Client: The target is a DUF2913 family protein from Vibrio.

Target sequence: MSNSIDVNLSTWVERGAIEIPDSPKFKRIMLRRILNKGAVIKRLHDSNWEKISSQVELTMPFNGEKLNERFRISKRDFPVLLSELNHCENRSWLLPILFQLGLLYHQSGEAIINRFLGNVNTNNEQGSSQNSPQIPEAKSPQTDPADLVSTELVDNLTSSGLIS

Starting minibinder: SLPRLKRLERRVQRYKRQIRAKSRKLAKVINRVQRRGKGTKKDVKRIHQLKGQINTLKGKLNLTKLSRSDEIIRMFQ

Co-folded model of the target and the binder:
Amino acid sequence: MSNSIDVNLSTWVERGAIEIPDSPKFKRIMLRRILNKGAVIKRLHDSNWEKISSQVELTMPFNGEKLNERFRISKRDFPVLLSELNHCENRSWLLPILFQLGLLYHQSGEAIINRFLGNVNTNNEQGSSQNSPQIPEAKSPQTDPADLVSTELVDNLTSSGLIS
Amino acid sequence: SLPRLKRLERRVQRYKRQIRAKSRKLAKVINRVQRRGKGTKKDVKRIHQLKGQINTLKGKLNLTKLSRSDEIIRMFQ
Repeated sequence: MSNSIDVNLSTWVERGAIEIPDSPKFKRIMLRRILNKGAVIKRLHDSNWEKISSQVELTMPFNGEKLNERFRISKRDFPVLLSELNHCENRSWLLPILFQLGLLYHQSGEAIINRFLGNVNTNNEQGSSQNSPQIPEAKSPQTDPADLVSTELVDNLTSSGLIS
Repeated sequence: SLPRLKRLERRVQRYKRQIRAKSRKLAKVINRVQRRGKGTKKDVKRIHQLKGQINTLKGKLNLTKLSRSDEIIRMFQ
């Protein structure tokens, strides 16, 4: 069994489903963490894997943002993910499924936390529209509204030539 | 564990507060440039610095959120 492998993740991600950092360092760490989350969930529900993987395939996005990233999976950092990849017959099929499964579970955990803490931690509701369905649609991919305003204003200033 | 989840939640909130504070500073600089109709070299440098700091904090926030959802999954095993 290999102690590490190089993999290529090629998959669509619904626009706004998760904020992927521009920094390659944070991006690669985040993508591997999402994949490993999917591997852990697969292991927890191994007896139902055929059904789960079929459902994930049916709901995988066809468009949005395309990820095509290559990185190394080591046994030291991601033993569960590496084990699943060493024992699978088709990594090109498995990797996107693990990513979508990991993303779905992350989004579900975030929705649960936001419901418990949204009323307590936000002075108000920072857009905590939280009764609106947080259901795994990409509705909450953005950051705080203040960040959106600042980004838009900087983009406007740049395109108008006021700054470079 | 619940103590670890509480620590991760405090960290998430701290990063969110830091991002909001720097975003407000960035908005102030942008508003000043818009009122004057031009940006100085210092303004451009400050905008670039604030954007970089915000992006780094967002990366840390996102990784901390992933750790938080990992902890929830671990607690249900």

Consultant: All structures and binding outcomes here are computed predictions, not measurements.

Client: The first trial changes binder Gln13 to Ile, Leu26 to Gln and Ser69 to Tyr. On the target, Gln13 grazes Asn121, Leu26 rests against Ser150, and Ser69 hydrogen-bonds to Lys37 and His106. What happens?

Consultant: The variant ranks far worse, with no reliable placement on the target. Tyrosine may be too large for the serine's space, but any of the changes could be responsible. The starting design remains the baseline.

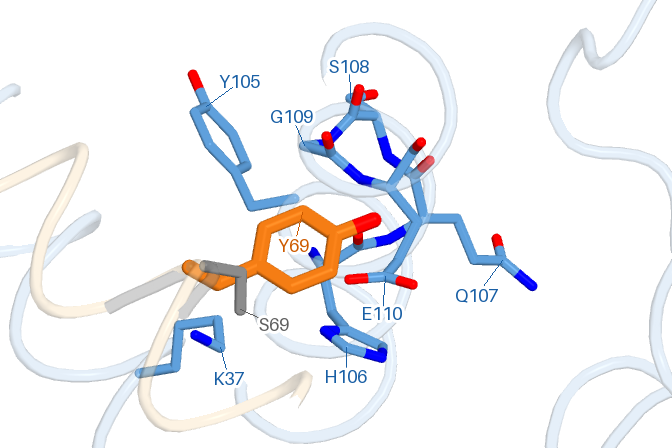
Ser69 to Tyr, overlaid on the earlier pose near target Lys37 and His106, with the old side chain gray, the new one orange and target residues blue. Only one of the repeated predictions is pictured each time, with dashes for its possible hydrogen bonds; the text follows the consensus of the predictions, so the two can differ.

Client: What about binder Ile72 to Ala? The isoleucine leans on target Ile113.

Consultant: This design is predicted to bind much more tightly and becomes the baseline. Ala72 touches both Ile112 and Ile113 of the target. Binder Ile73 also gains contact with target Ser108, and binder Asn62 settles against target Glu19 and Pro21. A smaller side chain probably lets the binder's second helix seat more closely.

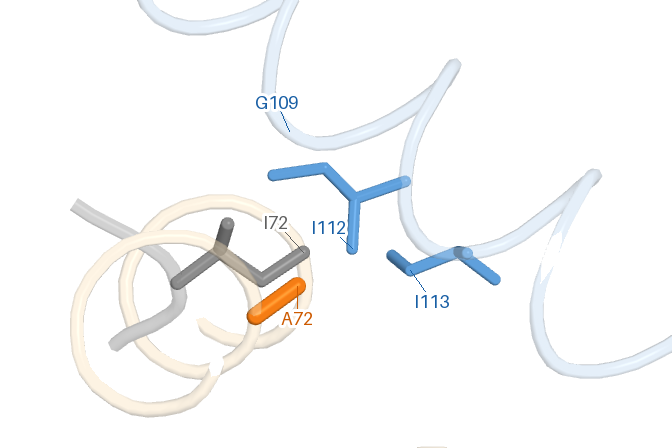
Ile72 to Ala, beside target Gly109, Ile112 and Ile113.

Client: And binder Ser69 to Lys? The serine now hydrogen-bonds to target His106 and lies against Gly109.

Consultant: Binding is far less likely, by the model. Lysine reaches target Ile113 and forms a salt bridge with Glu110, but gives up the hydrogen bond. This spot seems to need a small polar residue, and a new charge pair does not compensate.

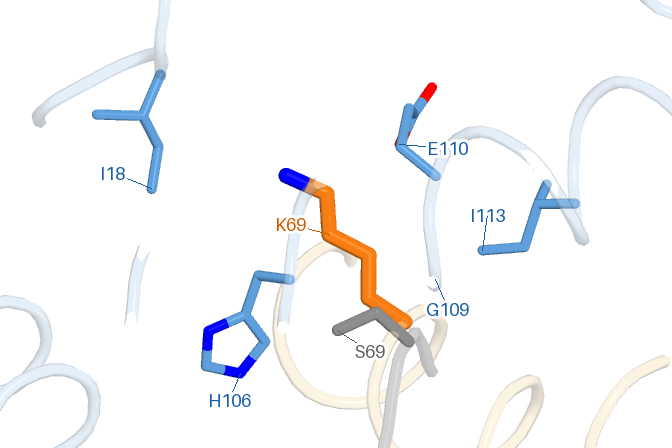
Ser69 to Lys, among target His106, Gly109, Glu110 and Ile113.

Client: Next come binder Ala27 to Phe, Gly37 to Ile and Lys51 to Asn. Ala27 and Gly37 only brush target Val149 and Leu162, respectively, while Lys51 meets target Thr151 and Val154.

Consultant: Together they are predicted to be harmless but no help, so the baseline stays. Phe27 lies against target Leu148 and Val149, Ile37 in the binder's loop still skims Leu162, and Asn51 keeps only Val154. These positions may be tolerant, or their effects may cancel.

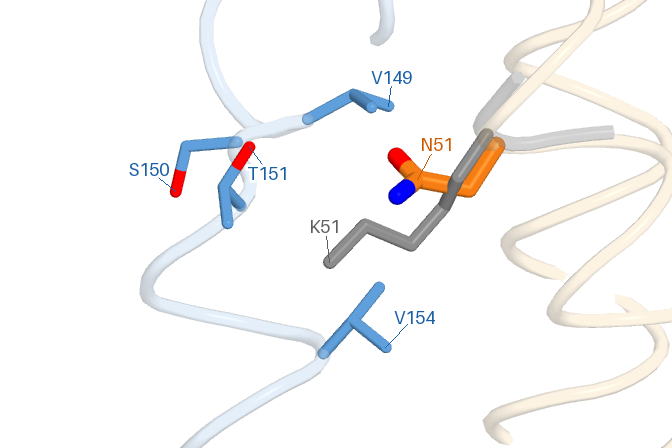
Lys51 to Asn, near target Thr151 and Val154.

Client: How does binder Arg68 to Leu fare? The arginine makes a salt bridge with target Glu110 and touches Ile113.

Consultant: It is predicted to destabilize the complex. Leucine retains the Ile113 contact but cannot pair with glutamate, and binder Ile73 loses target Ser108. The missing salt bridge is the likely cost.

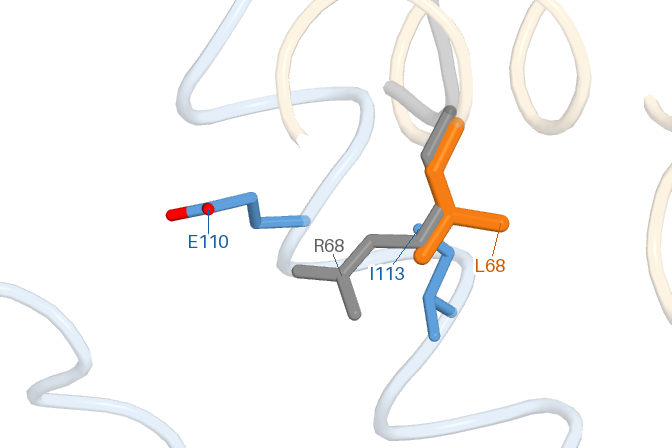
Arg68 to Leu, beside target Glu110 and Ile113.

Client: Binder Gly59, in the second helix, scarcely reaches target Pro21 and Phe26. What does Gly59 to Phe do?

Consultant: The design ranks worse. The ring contacts target Phe26, Ile29 and Met30, but binder Lys60 loses its hold on Phe26, and binder Val33 and Val44 lose contacts with the target's tail. The added bulk may shift the binder, disturbing packing that was already there.

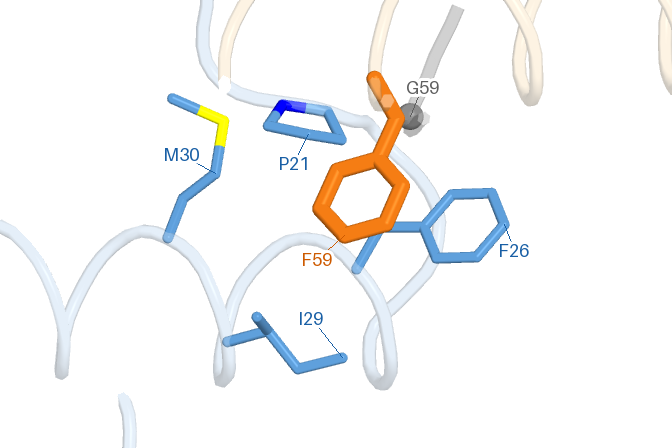
Gly59 to Phe, near target Pro21, Phe26, Ile29 and Met30.

Client: Then there is binder Leu66 to Pro. The leucine sits among target Met30, Arg33, Ile34 and His106.

Consultant: By the model, this variant is far less likely to bind, and no dependable pose emerges. Proline lacks the backbone hydrogen that helical bonding needs, so it probably distorts the second helix as well as removing leucine's packing.

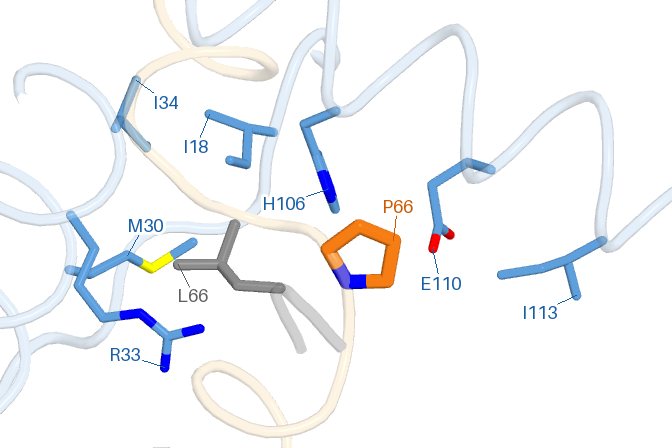
Leu66 to Pro, overlaid on the earlier pose among target Met30, Arg33, Ile34 and His106.

Client: What of binder Ala27 to Val, in the first helix, where alanine just grazes target Val149?

Consultant: The ranking hardly moves, and the baseline is kept. Valine touches target Leu148, while binder Arg20 gains a salt bridge with target Asp144 and binder Val44 loses target Ser164. As with phenylalanine, extra hydrophobic bulk here appears tolerated but unrewarded.

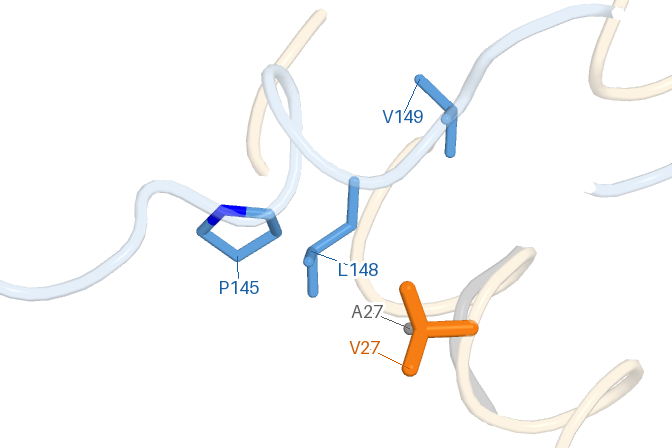
Ala27 to Val, near target Pro145, Leu148 and Val149.

Client: How about binder Leu66 to Gln, again starting from contacts with target Met30, Arg33, Ile34 and His106?

Consultant: That is predicted to bind more weakly. Glutamine hydrogen-bonds to the backbone of Met30 and still touches Arg33, but lets go of Ile34 and His106. Binder Ser67 also loses its hydrogen bond to target Arg33. A polar amide seems a poor substitute for leucine in this largely greasy patch.

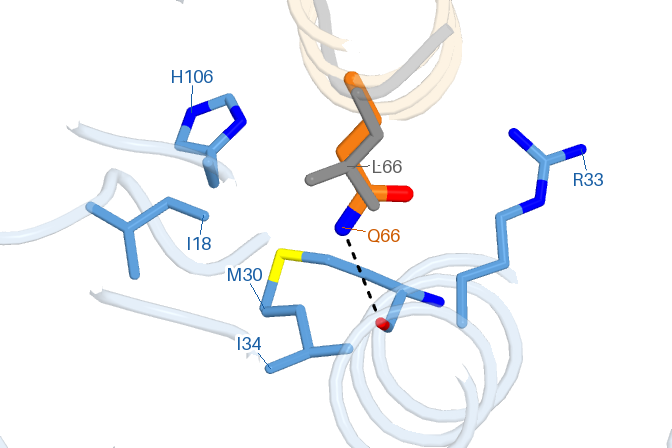
Leu66 to Gln, among target Met30, Arg33, Ile34 and His106.

Client: This trial combines binder Leu2 to Tyr, Asp70 to Phe and Ile73 to Thr. Leu2 has no lasting target contact, Asp70 pairs with target Lys37, and Ile73 covers target Tyr105, Ser108 and Gly109.

Consultant: The combination is predicted to be very harmful and yields no trustworthy pose. Losing both a salt bridge and hydrophobic packing is a plausible cause, though the effects cannot be separated.

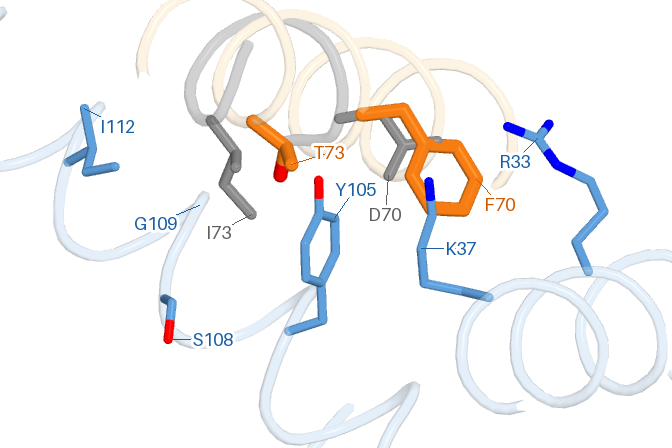
Ile73 to Thr and Asp70 to Phe, overlaid on the earlier pose near target Lys37, Tyr105 and Ser108.

Client: What follows from binder Ser23 to Lys, Arg68 to Tyr and Ile73 to Glu? On the target, Ser23 skims Pro145 and Ala146, Arg68 engages Glu110 and Ile113, and Ile73 rests on Tyr105, Ser108 and Gly109.

Consultant: The design ranks far worse, and the model cannot place it with confidence. Tyrosine cannot keep arginine's salt bridge, and glutamate may put a charge where water is shut out. No single change can be blamed.

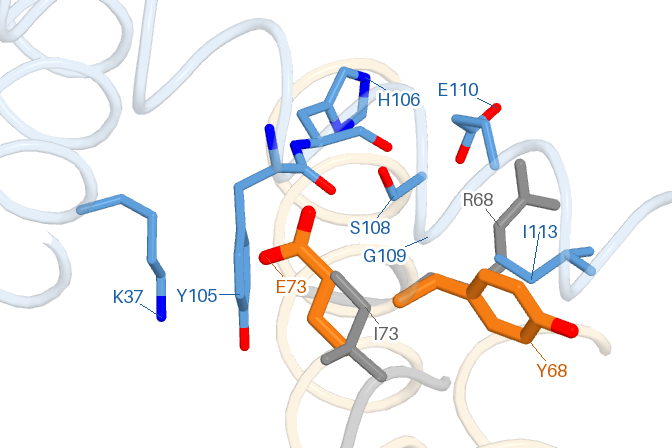
Ile73 to Glu and Arg68 to Tyr, overlaid on the earlier pose near target Tyr105, Glu110 and Ile113.

Client: Now take binder Leu26 to Phe, Val44 to Arg and Leu66 to Ala. Their target partners are Val149 for Leu26, Ile163 and Ser164 for Val44, and Met30, Arg33, Ile34 and His106 for Leu66.

Consultant: Much weaker binding is predicted. Phe26 and Arg44 keep those partners, but Ala66 reaches only Met30, and binder Ser69 shifts its hydrogen bond to the backbone of target His106. The space left by Leu66 is the likeliest cause, in line with the other changes there, although this trial does not isolate it.

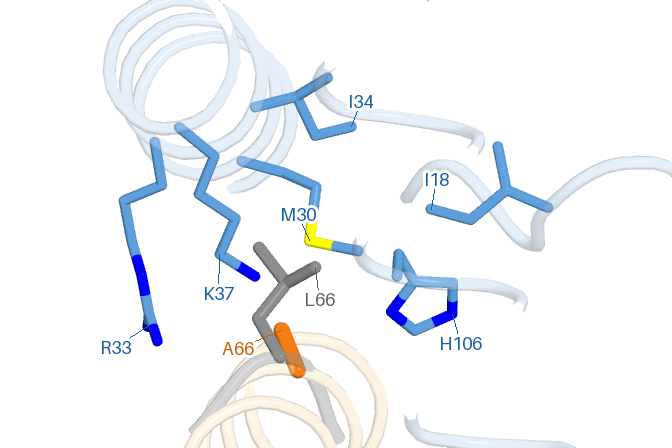
Leu66 to Ala, among target Met30, Arg33, Ile34 and His106.

Client: And binder Asp70 to Glu? The aspartate forms a salt bridge with target Lys37.

Consultant: It is predicted to stabilize the complex, and joins Ala72 in the baseline. Glu70 pairs with target Arg33 while lying against Lys37 and Tyr105. The extra methylene probably gives the same charge more reach and adds some packing surface.

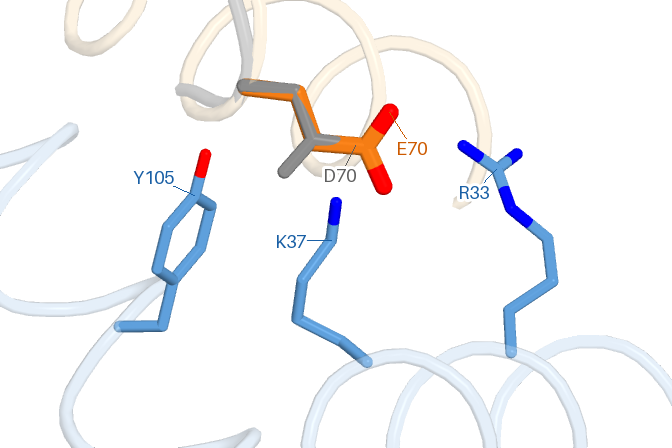
Asp70 to Glu, beside target Arg33, Lys37 and Tyr105.

Client: Next are binder Lys51 to Asn, Leu63 to Tyr and Glu70 to Ile. Lys51 now only brushes target Thr151 and Val154. Leu63 nestles against target Phe26, Ile29 and Met30, its backbone hydrogen-bonding to Arg33, and Glu70 has the contacts you just described.

Consultant: The model finds binding far less likely and offers no convincing pose. Tyrosine may crowd the hydrophobic patch, and isoleucine removes the charge facing target Arg33. Those two are the stronger suspects, since Asn51 appeared earlier in a harmless combination.

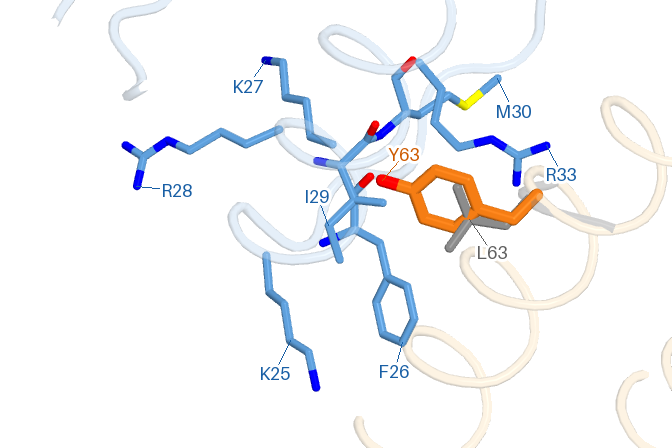
Leu63 to Tyr, overlaid on the earlier pose near target Phe26, Ile29, Met30 and Arg33.

Client: What does binder Glu9 to His do? This first-helix glutamate makes only glancing contact with target Ile113 and Leu117.

Consultant: It ranks about the same, so the baseline keeps Glu9. Histidine settles against Leu117, and binder Ala72 picks up target Gly109, but these contacts apparently add little.

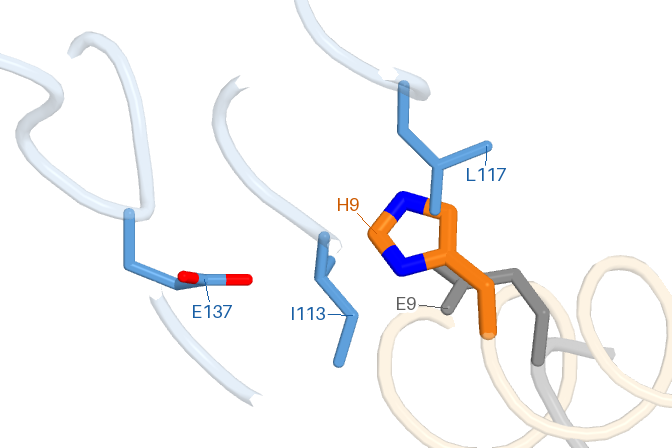
Glu9 to His, near target Ile113 and Leu117.

Client: Suppose binder Glu9 to His comes with Ile30 to Ala and Asn62 to Ala. On the target, Glu9 grazes Ile113 and Leu117, Ile30 meets Val149 and Leu153, and Asn62 touches Glu19, Pro21 and Met30.

Consultant: The set is predicted to be helpful, and all three changes enter the baseline. His9 rests on Leu117, Ala30 keeps Leu153, and Ala62 keeps Pro21 and Met30. Binder Glu70 adds a salt bridge with target Lys37, while binder Arg20 and Leu26 gain target Asp144 and Val154, respectively. Since His9 alone made little difference, the alanines may let the helices settle closer, but neither is tested alone.

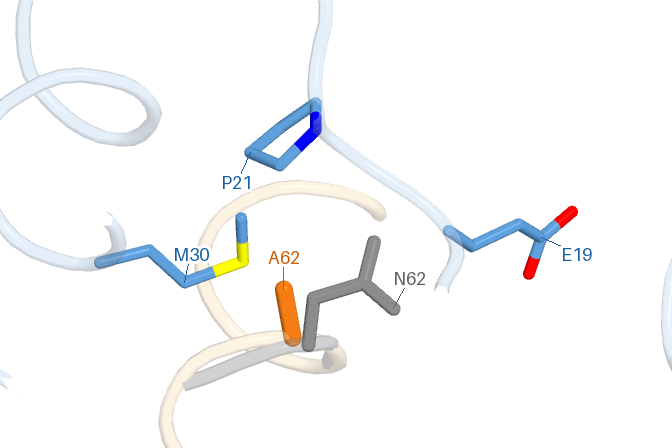
Asn62 to Ala, beside target Glu19, Pro21 and Met30.

Client: Which design is best overall?

Consultant: That latest baseline, which ranks far better than the start. It carries Glu9 to His, Ile30 to Ala, Asn62 to Ala, Asp70 to Glu and Ile72 to Ala.

Final sequence: SLPRLKRLHRRVQRYKRQIRAKSRKLAKVANRVQRRGKGTKKDVKRIHQLKGQINTLKGKLALTKLSRSEEAIRMFQ

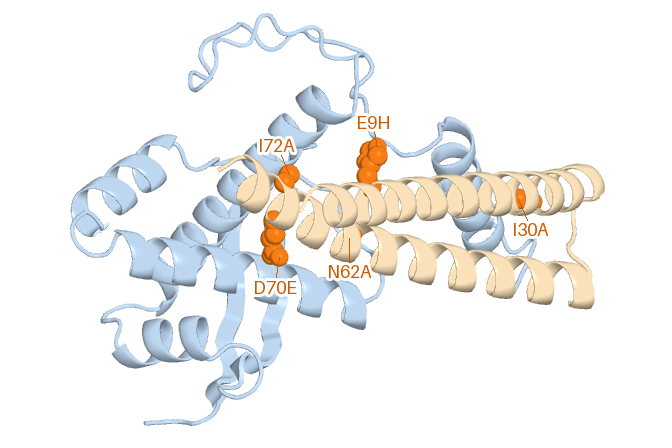
The whole final complex, with the target pale blue, the binder pale orange and side chains that differ from the start as orange spheres.

Client: So what does this target want from a binder?

Consultant: The predictions favor a closely fitting second helix. It needs a hydrophobic side chain at binder position 66, where leucine meets target Met30 and Ile34. Binder Leu63 and Ile73 appear to play similar roles, though that evidence comes from combined changes. Small residues are favored against the target helix running through His106 and Ile113: serine at binder position 69 and, especially, alanine at 72.

Complementary charges flank this packing, with binder Arg68 facing target Glu110 and binder Glu70 facing target Arg33 and Lys37. Binder positions 9 and 27 look tolerant, and alanines at 30 and 62 are favored as part of a set.

The predictions argue against proline, polar or undersized replacements for Leu66, bulky residues at 59, 69 or 72, and removing the charge at 68 or, probably, 70. A new contact is no guarantee of tighter predicted binding, particularly when it displaces existing ones.